# Substitutions in an antibody Fv against Cupin

The target is Cupin, from Pseudomonadota.

Target sequence: MRKSIRSRTFLTGAAALTLLVTTSSPVLADDGAAVEVLRTEELPGIPGKEAVMLTVTYPPGGSSMPHRHDAHVFVYVLEGSVVMQVDGEEPVTLRRGQTFHEKPSDVHRRSANASGTEPAKFLVFIVKDKGAPVSRPAE

Starting Fv, numbered sequentially along each chain: VH: QITLKESGPTLVKPTQTLTLTCTFSGFSLDTEFVKLSWIRQPPGKALEWLASIFSFDYKLYNPSLKSRLTVTKDTSKNQVVLTMTNMDPVDTATYYCARKGGFQSLYWGQGTLVTVSS VL: DIQMTQSPSSLSTSVGDRVTITCRASQDIITSLAWYQQKPGKAPKLLIYDASNLASGVASRFSGSGSGTDFTFTISSLQPEDVATYFCQQLLRSPPTFGQGTKLEIK

All structures and binding effects here are computed predictions, not experimental measurements.

## Heavy K100L

Q: What happens when leucine replaces heavy K100 in CDR-H3?

A: It is expected to hurt badly. The lysine rests against target M65, whereas the variant cannot be placed reliably on the target. Leucine keeps the hydrocarbon character, so the missing reach or positive charge may matter.

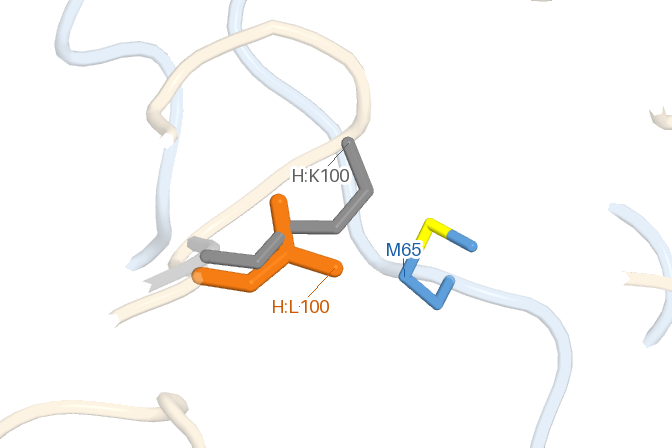
Heavy K100L beside target M65, with the old side chain gray, the new one orange and target residues blue. The close-ups each come from a single predicted structure, whose polar contacts are dashed; the text follows the consensus of the predictions, so the two can differ.

## Heavy Q104T

Q: How does threonine compare with heavy Q104 in the same loop?

A: This substitution is expected to hurt. Q104 lies against target D31 and makes a backbone hydrogen bond to it; with threonine, the pose becomes uncertain. A short, beta-branched side chain may fit this stretch poorly.

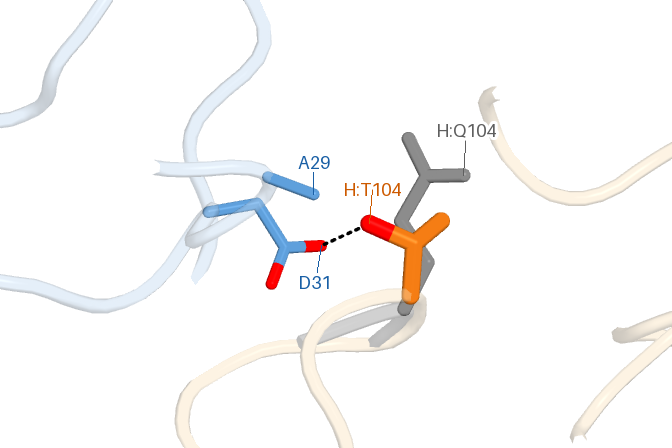
Heavy Q104T with target A29 and D31.

## Heavy F103L

Q: And next door, with leucine for heavy F103?

A: Leucine is expected to help greatly, and this variant becomes the incumbent. Phenylalanine touches target S63, M65 and P66. Leucine keeps the packing and backbone hydrogen bond at target S63 and adds a backbone bond to target D31. Heavy K35 now meets target M65, although heavy S105 stops packing against D31. The smaller side chain may let the loop settle better.

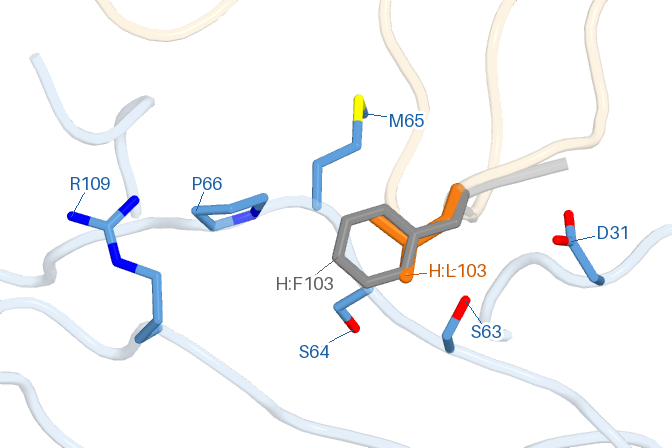
Heavy F103L among target D31, S63, M65 and P66.

## Heavy F56S

Q: What does serine do in place of heavy F56, in CDR-H2?

A: It is expected to hurt. The ring's contact with target V35 and V134 gives way to a hydrogen bond to the backbone of target S135. Heavy Y107 also gains contacts with target A29 and D30, but covering the valines appears to be worth more.

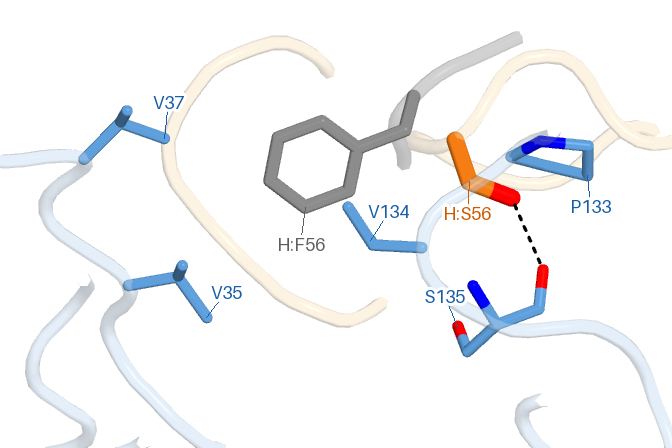
Heavy F56S near target V35, V134 and S135.

## Heavy G101Y

Q: Suppose heavy G101 in CDR-H3 becomes tyrosine?

A: That is expected to hurt severely. Glycine only grazes target D31, G32, S63 and M65, and tyrosine yields no dependable pose. There is probably too little room for a ring.

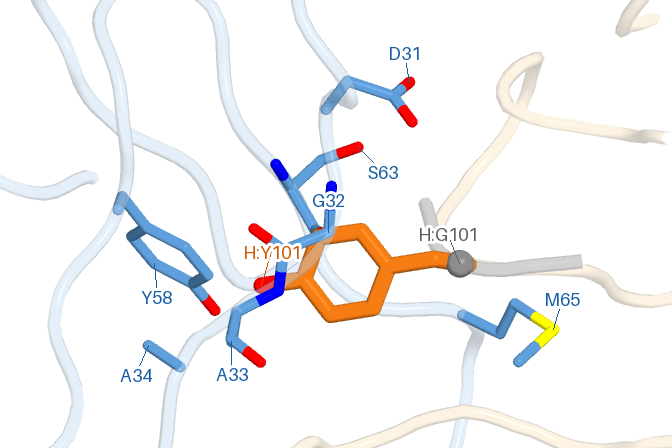
Heavy G101Y laid onto the incumbent's pose, near target D31, G32, S63 and M65.

## Heavy G102H

Q: What about histidine at the neighbouring heavy G102?

A: Histidine is expected to hurt a great deal. The glycine backbone hydrogen-bonds to target D31, while the variant's placement is unresolved. A side chain may disturb the loop shape behind that bond.

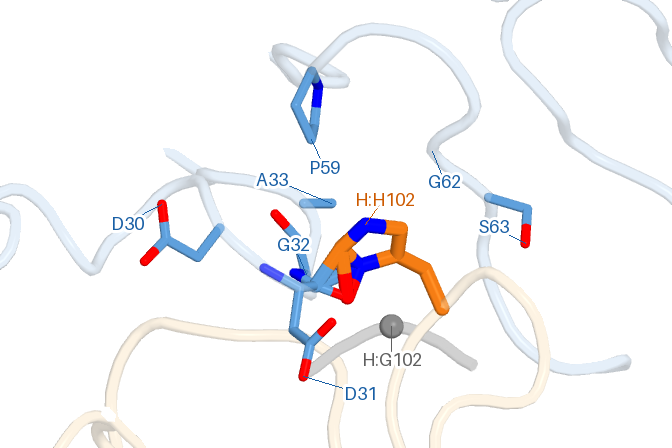
Heavy G102H with target D30, D31 and S63.

## Heavy F56P/G102E

Q: How does proline at heavy F56 fare together with glutamate at heavy G102?

A: The pair is expected to hurt badly. In the incumbent, F56 covers target V35 and V134 and G102 bonds to target D31; the variant has no trustworthy pose. Proline could distort CDR-H2 and glutamate could repel D31, but their effects cannot be separated.

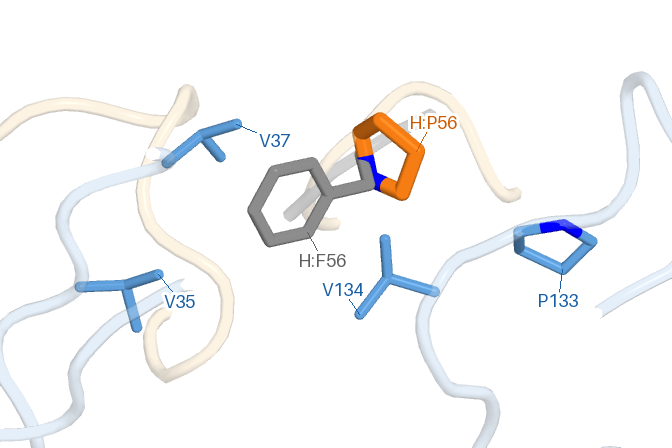
Heavy F56P laid onto the incumbent's pose, near target V35 and V134.

## Heavy S105E

Q: What follows from glutamate at heavy S105, in CDR-H3?

A: The change is expected to hurt greatly. Serine hydrogen-bonds to target D30 and makes a backbone bond to D31. No reliable complex emerges with glutamate, plausibly because it brings bulk and negative charge to those aspartates.

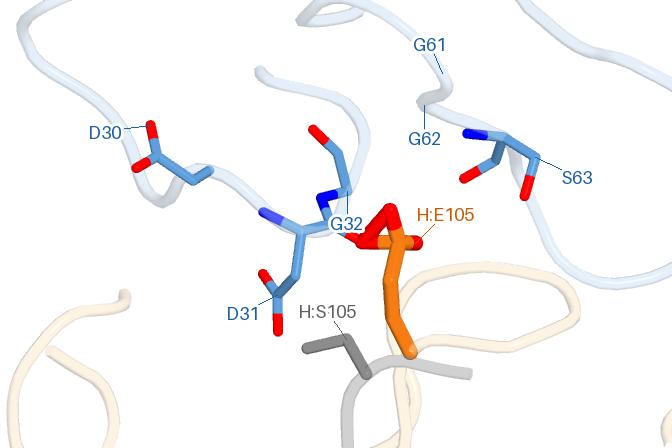
Heavy S105E beside target D30 and D31.

## Light P96Y

Q: Turning to CDR-L3, what if light P96 becomes tyrosine?

A: Tyrosine is expected to help, and it joins heavy F103L in the incumbent. Proline has no consistent contact with the target, and tyrosine just brushes target P137. So faint a contact does not fully explain the gain.

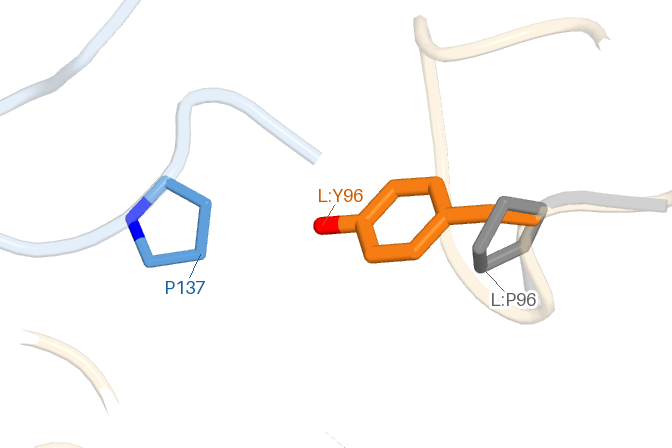
Light P96Y with target P137.

## Heavy K35F/G101T

Q: What comes of phenylalanine at heavy K35, in CDR-H1, plus threonine at heavy G101?

A: Together they are expected to hurt severely. F35 keeps lysine's contact with target M65 and adds P137. T101 hydrogen-bonds to target D30, where glycine only skimmed nearby residues. Heavy F54 gains target R136, but heavy S105 loses its bond to target D31. Neither substitution can be blamed alone.

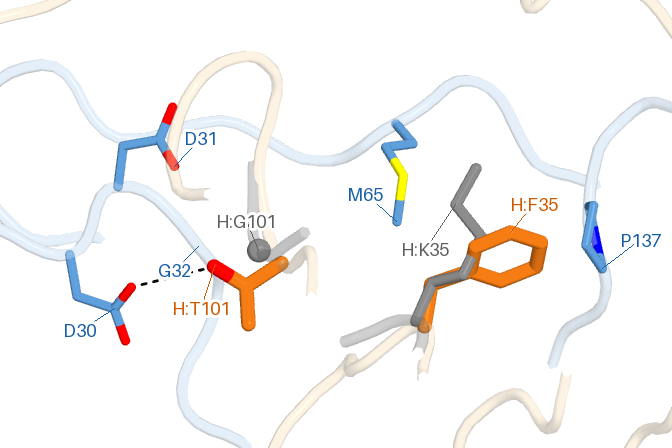
Heavy K35F/G101T with target D30, D31, M65 and P137.

## Heavy K100W

Q: How does tryptophan do at heavy K100?

A: It is expected to hurt. Like lysine, it lies against target M65, so that contact does not explain the difference. Since leucine also falls short, lysine's flexibility or its charge near an acidic target loop may count.

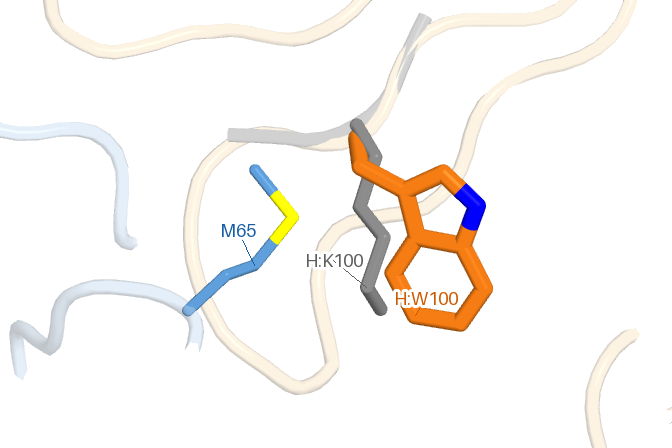
Heavy K100W beside target M65.

## Heavy G101L

Q: What does leucine bring to heavy G101?

A: This variant is expected to hurt badly. Glycine's glancing contacts give way to packing against target D30 and G32, while heavy S105 loses its hydrogen bond to target D31. The added bulk may push the loops out of alignment.

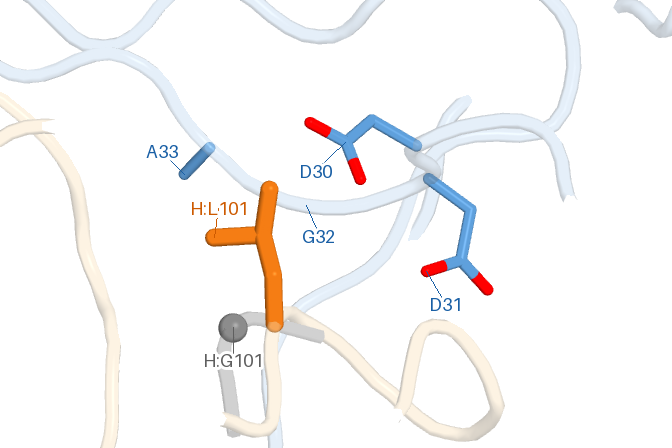
Heavy G101L with target D30, D31 and G32.

## Heavy G101N

Q: And a polar residue, asparagine, at heavy G101?

A: Asparagine is also expected to hurt greatly. Unlike glycine, it hydrogen-bonds to target D30 and the backbone of G32, and presses against G32. However, heavy G102 and S105 both lose their bonds to target D31. New contacts here seem to come at the neighbours' expense.

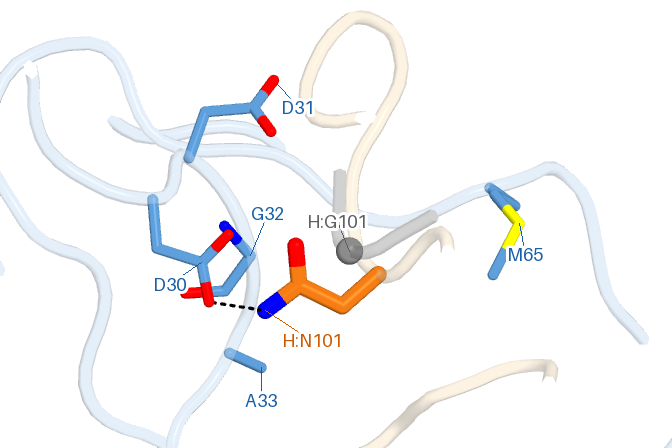
Heavy G101N with target D30, D31 and G32.

## Heavy Q104K / light L92E

Q: What happens with lysine at heavy Q104 and glutamate at light L92, in CDR-L3?

A: The combination is expected to help and is carried into the incumbent. K104 keeps glutamine's contacts with target D31 and adds a hydrogen bond to the backbone of target G61. Light L92 grazes target R109 and E139, and E92 only the latter. Heavy F33 shifts its packing from target A33 and V35 to S64 and H67, heavy L103 gains target S64, and heavy S105 loses its backbone bond to D31.

A long, positive side chain plausibly suits the acidic target loop, but neither substitution is tested alone.

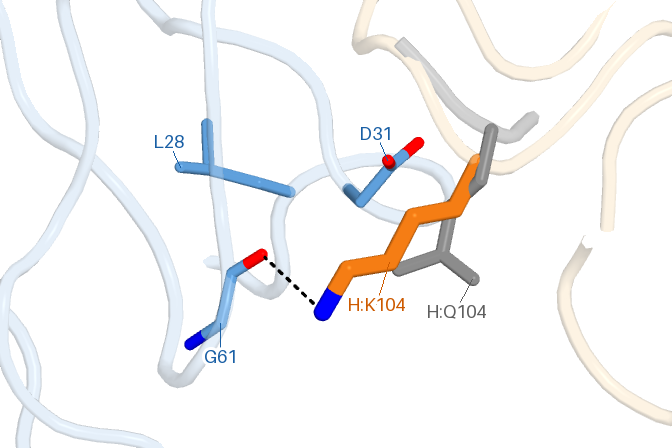
Heavy Q104K with target L28, D31 and G61.

## Heavy F33R/R99L

Q: What if heavy F33 in CDR-H1 becomes arginine and heavy R99 in CDR-H3 becomes leucine?

A: These are expected to hurt severely. F33 pairs backbone to backbone with target A33 and touches S64 and H67, while R99 forms a salt bridge with target D30. The variant has no convincing pose; losing the ring, the bridge or both could be responsible.

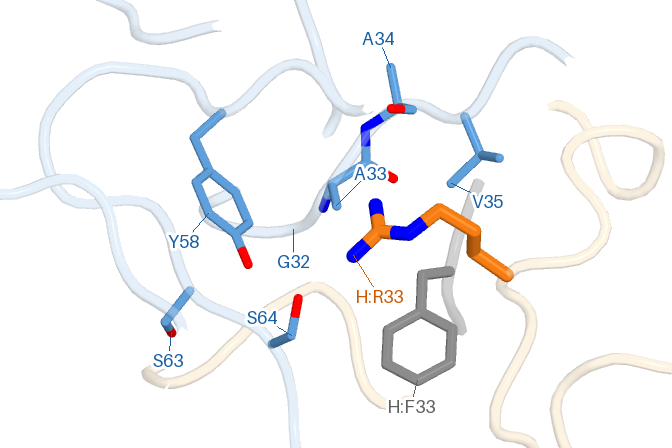
Heavy F33R laid onto the incumbent's pose, near target A33, V35 and S64.

## What this target wants from a binder

The best variant carries heavy F103L/Q104K and light L92E/P96Y, and is predicted to bind far better than the start.

Its sequence: VH: QITLKESGPTLVKPTQTLTLTCTFSGFSLDTEFVKLSWIRQPPGKALEWLASIFSFDYKLYNPSLKSRLTVTKDTSKNQVVLTMTNMDPVDTATYYCARKGGLKSLYWGQGTLVTVSS VL: DIQMTQSPSSLSTSVGDRVTITCRASQDIITSLAWYQQKPGKAPKLLIYDASNLASGVASRFSGSGSGTDFTFTISSLQPEDVATYFCQQLERSPYTFGQGTKLEIK

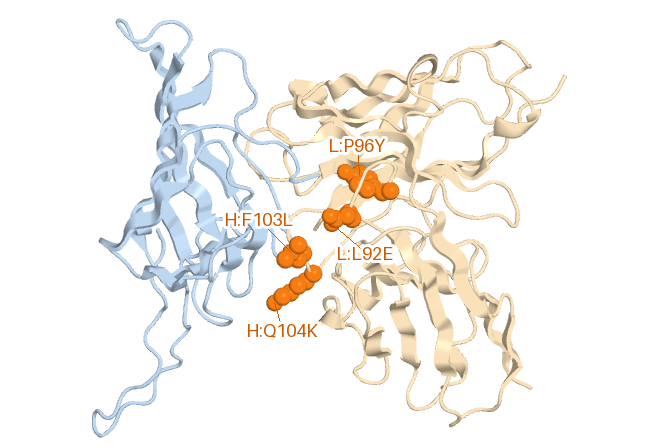
The whole final complex, with the target pale blue, the binder pale orange and side chains that differ from the start as orange spheres.

The predictions favor a CDR-H3 fitted closely to target D30 and D31: heavy R99 for the salt bridge, glycines at heavy 101 and 102, leucine rather than phenylalanine at 103, and a small serine at 105. Lysine at heavy 104 is favored in company with light E92.

Around this core, heavy K35, K100 and L103 meet target M65, and the backbones of heavy T31 and F33 pair with target V35 and A33. Aromatic and hydrophobic side chains at heavy F54, F56, Y58 and L60 cover the target's P133 to P137 stretch, with tyrosine preferred at light 96 nearby.

The predictions disfavor side chains on the CDR-H3 glycines, glutamate at heavy 105, threonine at heavy 104, hydrophobic replacements for heavy K100 and loss of the heavy F56 ring. Extra contacts alone do not make a variant better.